A tryptophan, the only one in the binding site, sits in a loop beside the helices that form most of this surface of the Coat F domain-containing protein from Carboxydocella. The binder is a 72-residue minibinder that lays two helices against the site. Every structure and binding outcome here comes from computation, not from experiment.

Target sequence: MPAKLNDQDLMQLLLSDHKASAQHMLMCVLECANDALRTDCQNILNKTLDHQKQIWQAMNQRGWYQVQAATVQELARVQNQINQATQQLQMQ

Starting binder: MKKSKKSNISPEIRKLAIDYAIKILERIEILSEAFKEHSEENGEESKKDAKLAASLQEEFLKRWEKFIEILS

In silico complex, binder last:
Amino acid sequence: MPAKLNDQDLMQLLLSDHKASAQHMLMCVLECANDALRTDCQNILNKTLDHQKQIWQAMNQRGWYQVQAATVQELARVQNQINQATQQLQMQ
Amino acid sequence: MKKSKKSNISPEIRKLAIDYAIKILERIEILSEAFKEHSEENGEESKKDAKLAASLQEEFLKRWEKFIEILS
């Protein structure tokens, strides 16, 4: 249990909040009947996406963005499976 | 006086969070102006859009309050 928010915790919270806001704004755009309101919602969505990118870039520059990259071992395992399947197809 | 656990935030990161909070206020203002213009139009679709805009304003207000509390 974290005792205090630090920079990374706050930036992760901001990132998560922007993602949720973008989902809400997309629903707004899709549900609007009035063109002027739809345009306003779309403008808000675009601003939200821009802000999310800025937060992501700031986290990435600091090494705080957790990309779930496959490990080298997982990638090697998948590559071996593909090679074996390809060989089986070639033998047919 | 508040007993905050948020004092471990660097000035640079605090500034980014404040900028986001200000942008939330701008979004509320945009929706308020659109809501006023739209509420002057009558009809079933106009009432639906008014409810949608009001719901979004409430959501943005909640997010704004959350971040101001964290930052204060």
């Amino acid at each position: 249990m974290p005792a205090k928010l630090n920079d990374q915790d706050l930036m992760q919270l901001l990132l998560s909040d922007h993602k949720a806001s973008a989902q809400h704004m997309l629903m707004c755009v899709l549900e609007c009947a009035n063109d002027a309101l739809r345009t306003d919602c779309q403008n808000i969505l675009n601003k939200t996406l821009d802000h999310q990118k800025q937060i992501w870039q700031a986290m990435n520059q600091r090494g705080w963005y957790q990309v779930q990259a496959a490990t080298v071992q997982e990638l090697a395992r998948v590559q071996n499976q593909i090679n074996q399947a390809t060989q089986q197809l070639q033998m047919q | 006086m508040k007993k905050s656990k948020k004092s471990n935030i660097s000035p640079e990161i605090r500034k980014l969070a404040i900028d986001y909070a200000i942008k939330i206020l701008e979004r509320i203002e945009i929706l308020s102006e659109a809501f006023k213009e739209h509420s002057e139009e009558n009809g079933e679709e106009s009432k639906k859009d008014a409810k949608l805009a009001a719901s979004l304003q409430e959501e943005f207000l909640k997010r704004w309050e959350k971040f101001i509390e964290i930052l204060s």

Each variant carries an edit to the binder and is compared with the parent sequence, meaning the best design up to that point.

If you make Ile9Phe, predicted binding goes up. Position 9 lies in the loop before the binder's first helix, and both side chains rest on target Leu5, Asn6 and Leu10. With the partners unchanged, the likely gain is that a broad ring covers the two leucines more fully. Phe9 is carried forward.

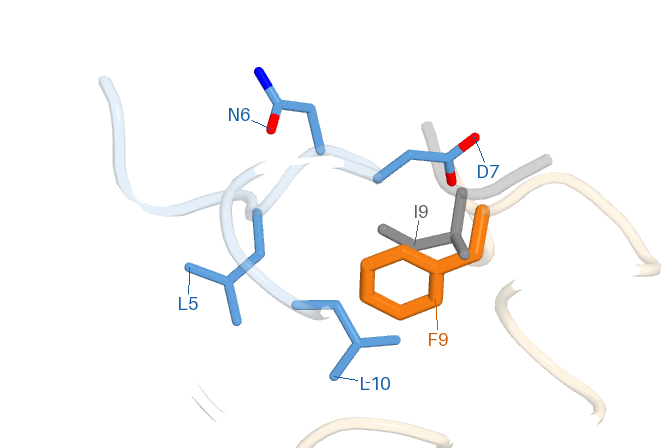
Ile9Phe beside target Leu5, Asn6, Asp7 and Leu10, with the old side chain gray, the new one orange and target residues blue. Only one of the repeated predictions is pictured each time, with dashes for its possible hydrogen bonds; the discussion ignores those that don't recur across predictions.

The Phe9Gly variant is predicted to bind far less tightly than the parent sequence. The model no longer places the binder with confidence. Glycine leaves nothing to cover target Leu5 and Leu10 and makes the loop more flexible, either of which could be costly.

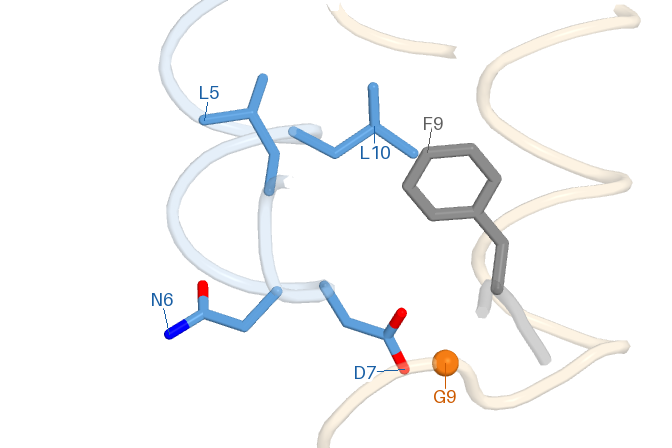
Phe9Gly near target Leu5, Asn6, Asp7 and Leu10.

For Tyr20Lys, the computed verdict is strongly detrimental. Tyr20, in the first helix, lies against target Leu14, Asp17 and His18 and hydrogen-bonds to Asp17, whereas the lysine variant has no reliable pose. Lysine could in principle pair with the aspartate, but a charge beside Leu14 is probably a poor substitute for a ring.

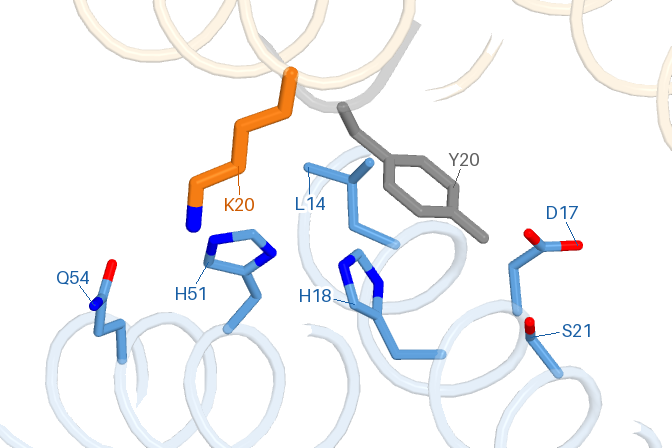
Tyr20Lys laid onto the earlier design's pose, with target Leu14, Asp17 and His18.

Make Arg27His, and modelled binding improves. Arg27, further along the first helix, touches target Ile44 and hydrogen-bonds to Thr48. Histidine keeps Ile44, gives up the hydrogen bond and meets Lys47. A compact, mostly neutral ring may suit the neighbourhood of that lysine better than another positive charge. His27 stays.

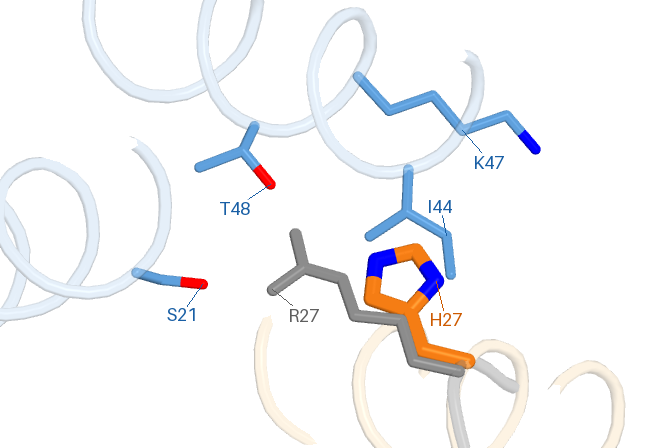
Arg27His with target Ile44, Lys47 and Thr48.

The Tyr20Leu variant is expected to bind more tightly than the parent sequence. Leucine keeps target Leu14 and trades Asp17 and His18 for His51 and Ile55. Elsewhere, binder Arg63 gains a hydrogen bond to target Ser21, while binder Phe67 leaves target Leu10. Together with the lysine result, this suggests that nonpolar packing matters more here than bonding to Asp17. Leu20 joins the parent sequence.

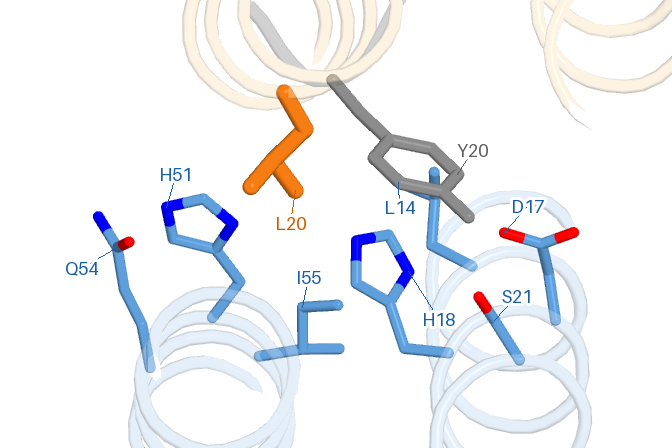
Tyr20Leu among target Leu14, Asp17, His18, His51 and Ile55.

Phe9Arg comes out as heavily detrimental to predicted binding. The ring's contacts with target Leu5, Asn6 and Leu10 give way to an uncertain pose. Arginine has ample size, but its charged tip is presumably ill suited to a leucine patch.

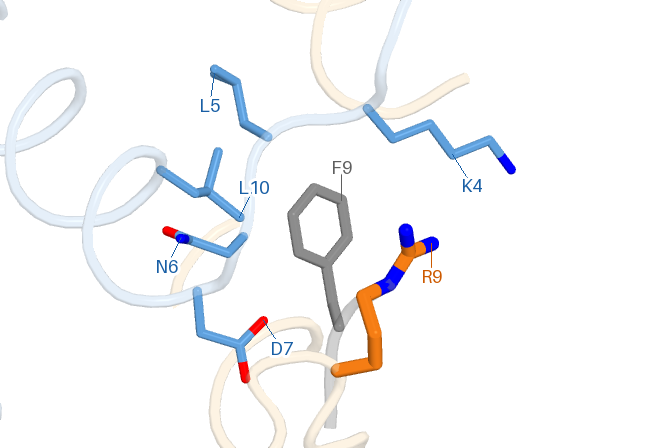
Phe9Arg near target Lys4, Leu5, Asn6, Asp7 and Leu10.

With Ser7Tyr, predicted binding rises. Ser7, in the binder's opening loop, has no lasting contact with the target. Tyrosine reaches target Lys4 and Leu5 and hydrogen-bonds to the backbone of Pro2, while binder Ile70 picks up target Met1. The edit seems to extend the interface along the target's N-terminus, and it is kept.

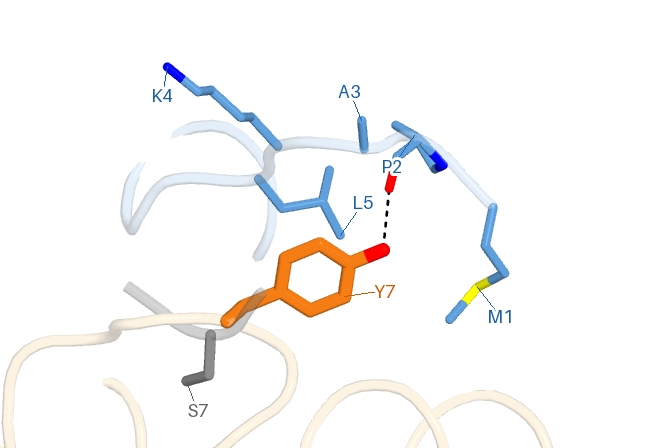
Ser7Tyr alongside target Met1 through Leu5.

The Arg63Asn variant is modelled as binding much more weakly than the parent sequence. From the second helix, Arg63 forms a salt bridge with target Asp17 and a hydrogen bond to Ser21. The short, neutral asparagine only grazes Asp17. Contacts shift elsewhere too, including loss of the bond from binder Tyr7 to target Pro2, but the missing charge pair is the most direct explanation.

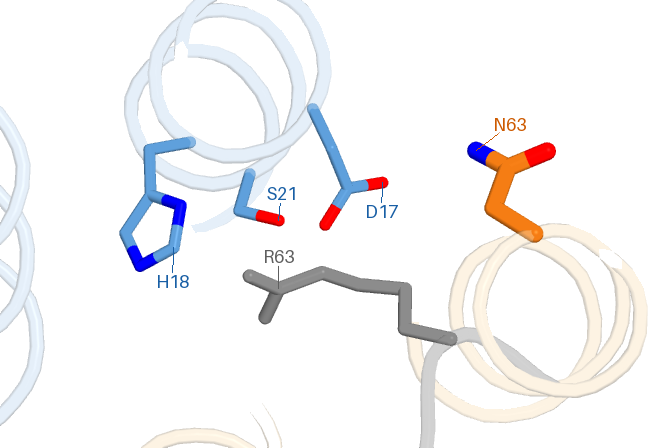
Arg63Asn facing target Asp17, His18 and Ser21.

The computed verdict on Leu56Phe is inconsequential. Leu56, in the second helix, sits on target Met25 and Cys28, and phenylalanine keeps both while adding His24. This spot apparently accepts either hydrophobic shape without rewarding the extra bulk. Leu56 remains.

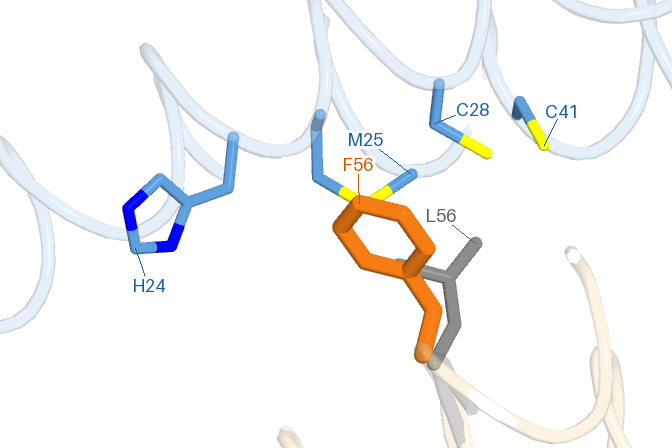
Leu56Phe against target His24, Met25, Cys28 and Cys41.

If you make Lys48Thr, predicted binding stays about where it is. Lys48, in the second helix, just brushes target Glu31, and threonine makes no consistent contact. So faint an encounter probably contributes little, despite the opposite charges. The edit is not adopted.

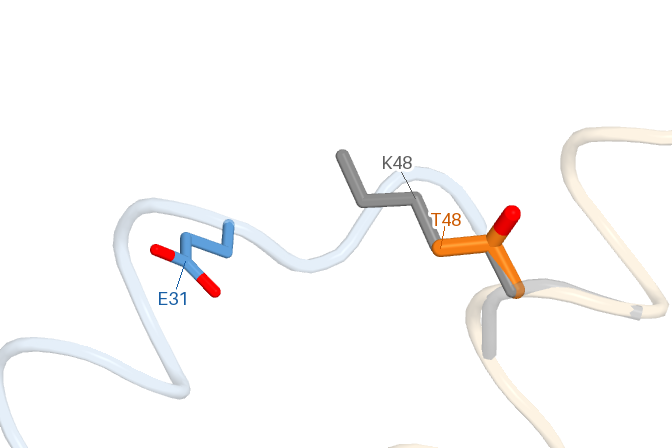
Lys48Thr near target Glu31.

The Ala53Phe variant is predicted to bind far more weakly than the parent sequence. Ala53, also in the second helix, is only just in touch with target Leu37, and phenylalanine finds no stable partner on the target. Binder Ile30 loses target Asp40 and Ile44, binder Leu31 gains target Asp40 and Cys41, and the Tyr7 hydrogen bond disappears. The ring may be crowding the binder's helices out of position.

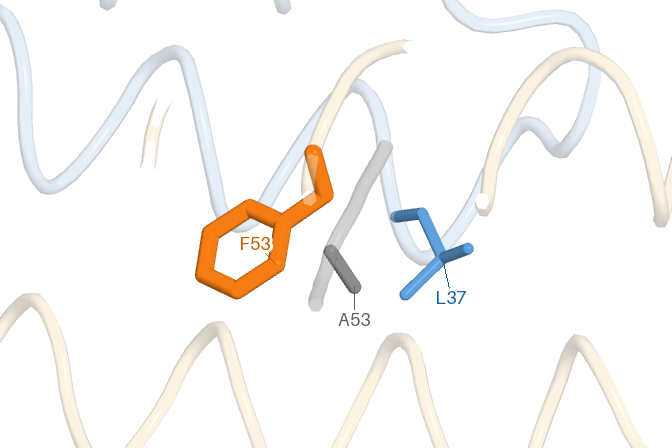
Ala53Phe near target Leu37.

Phe9Met is computed to be strongly detrimental. No dependable pose remains to compare with the ring's hold on target Leu5, Asn6 and Leu10. Methionine is nonpolar, so hydrophobicity alone seems insufficient. The stiffer isoleucine and phenylalanine may supply a shape that its flexible chain cannot.

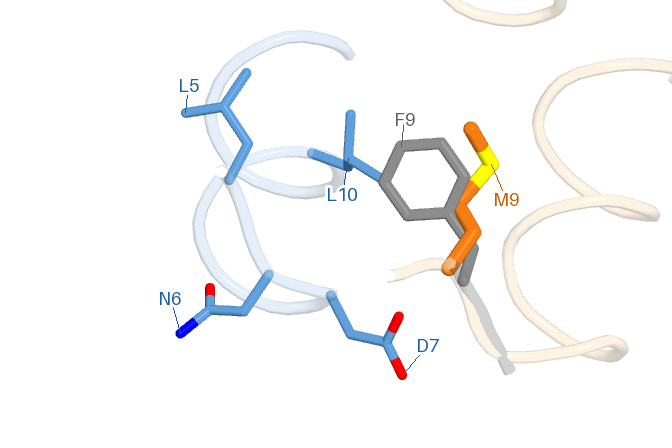
Phe9Met near target Leu5, Asn6, Asp7 and Leu10.

Make Asp49Ala, and modelled binding drops sharply. Asp49, in the second helix, hydrogen-bonds to the backbone of target Ala33 and Asn34 and touches Ala33 and Leu37. With alanine, the binder's placement becomes uncertain. A carboxylate suits exposed backbone NH groups, and a methyl group cannot replace what is probably an anchor on this target loop.

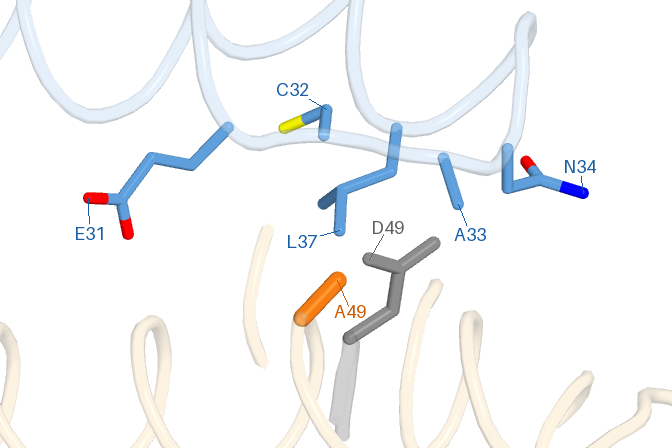
Asp49Ala laid onto the earlier design's pose, with target Glu31 through Asn34 and Leu37.

The Leu31Ile variant is expected to bind about as tightly as the parent sequence. Both isomers reach from the first helix to target Ile44, so the position of the branch appears to matter little. Leu31 is retained.

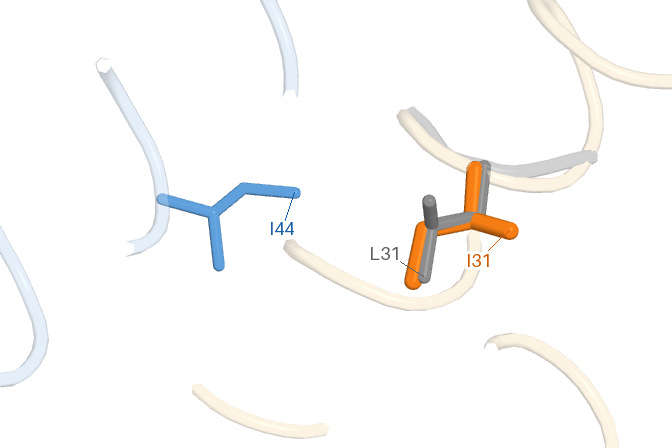
Leu31Ile beside target Ile44.

Glu45Leu proves inconsequential for predicted binding. Glu45, early in the second helix, touches target Ala33, while leucine meets Asn34 and Leu37 instead. Several contacts from the first helix come and go, so gains and losses may simply cancel. The parent sequence keeps Glu45.

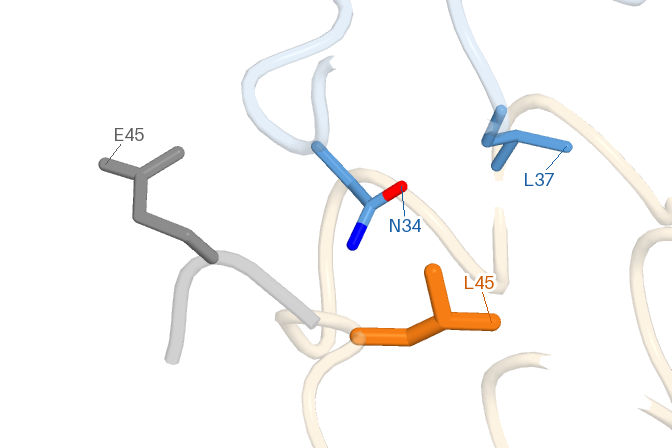
Glu45Leu with target Asn34 and Leu37, the old binder laid onto the new pose.

With Glu59Gln, computed binding holds roughly steady. Glu59, in the second helix, rests on target His24 and hydrogen-bonds to it. Glutamine keeps the contact without the bond, and binder Ile30 slips off target Ile44. Neither that bond nor the charge looks essential, and the edit is set aside.

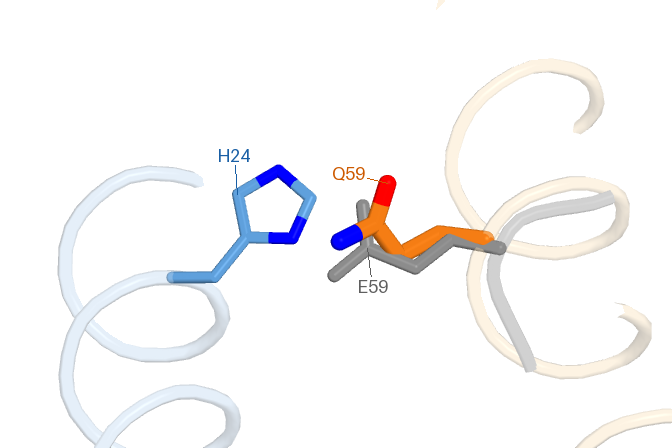
Glu59Gln beside target His24.

The Tyr7Trp variant is predicted to bind much less tightly than the parent sequence. Tryptophan keeps target Leu5 but loses Lys4 and the hydrogen bond to Pro2. Binder Ile13 also leaves target Trp64, and binder Ile70 leaves target Met1. The larger ring, lacking a hydroxyl, may unsettle this end of the interface, though the contacts do not fully explain so large a fall.

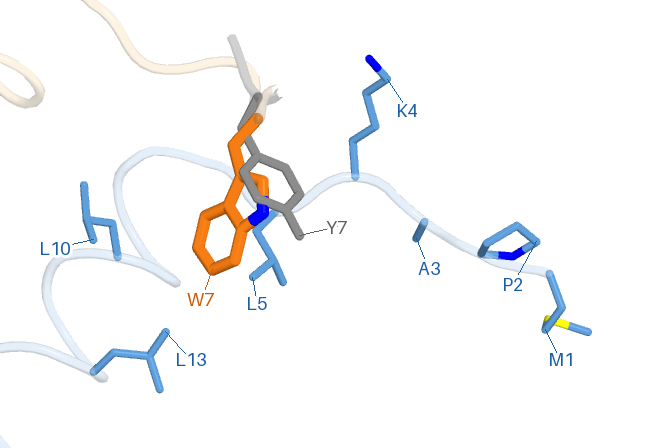
Tyr7Trp with target Met1 through Leu5, Leu10 and Leu13.

For Tyr7Lys, the computed verdict is detrimental. Tyrosine's contacts with target Pro2, Lys4 and Leu5 vanish, and lysine, like the original serine, settles on nothing. Its charge may also be unwelcome near target Lys4. Tyr7 stays.

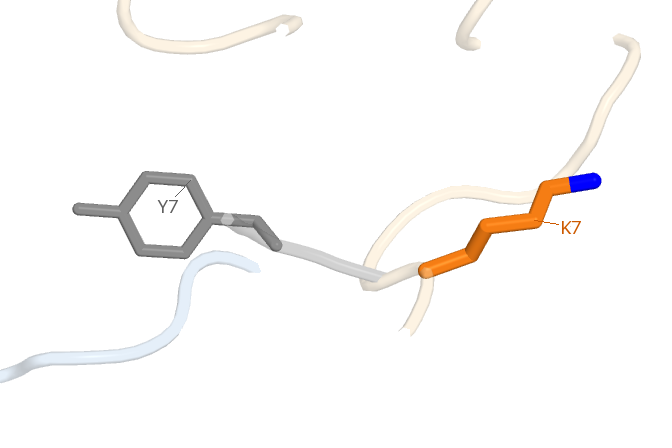
Tyr7Lys, the old binder laid onto the new pose, with no target residue close enough to draw.

The best design overall is Ser7Tyr+Ile9Phe+Tyr20Leu+Arg27His. It is predicted to bind far better than the starting binder, with a confidently modelled interface.

Final binder: MKKSKKYNFSPEIRKLAIDLAIKILEHIEILSEAFKEHSEENGEESKKDAKLAASLQEEFLKRWEKFIEILS

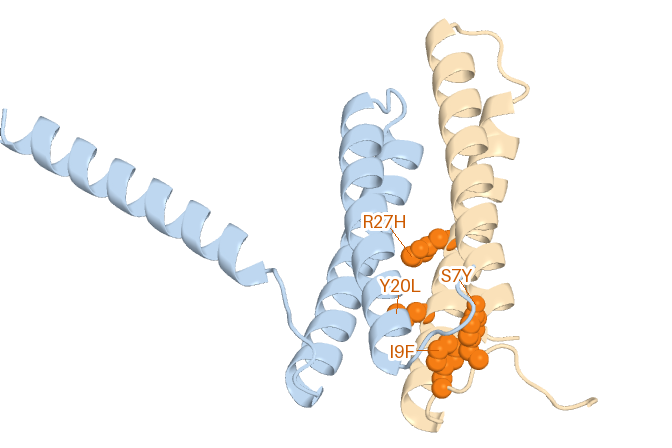
The final complex, with the target pale blue, the binder pale orange and the side chains that differ from the start as orange spheres.

The predictions favor a binder that combines well-fitted nonpolar packing with specific polar anchors. At the target's N-terminus, they prefer tyrosine at binder position 7, reaching the Pro2 backbone, and phenylalanine at 9, covering Leu5 and Leu10. Along the first helix, they prefer leucine at 20, against target Leu14 and Ile55, and histidine over arginine at 27, by target Ile44. On the second helix, they favor keeping Asp49 for the backbone of target Ala33 and Asn34, and Arg63 for target Asp17 and Ser21. Binder positions 31, 45, 48, 56 and 59 tolerate the substitutions tried.

The edits to avoid, by these predictions, are tryptophan or lysine at 7, glycine, arginine or methionine at 9, lysine at 20, a bulky ring at 53, and short neutral replacements for Asp49 or Arg63.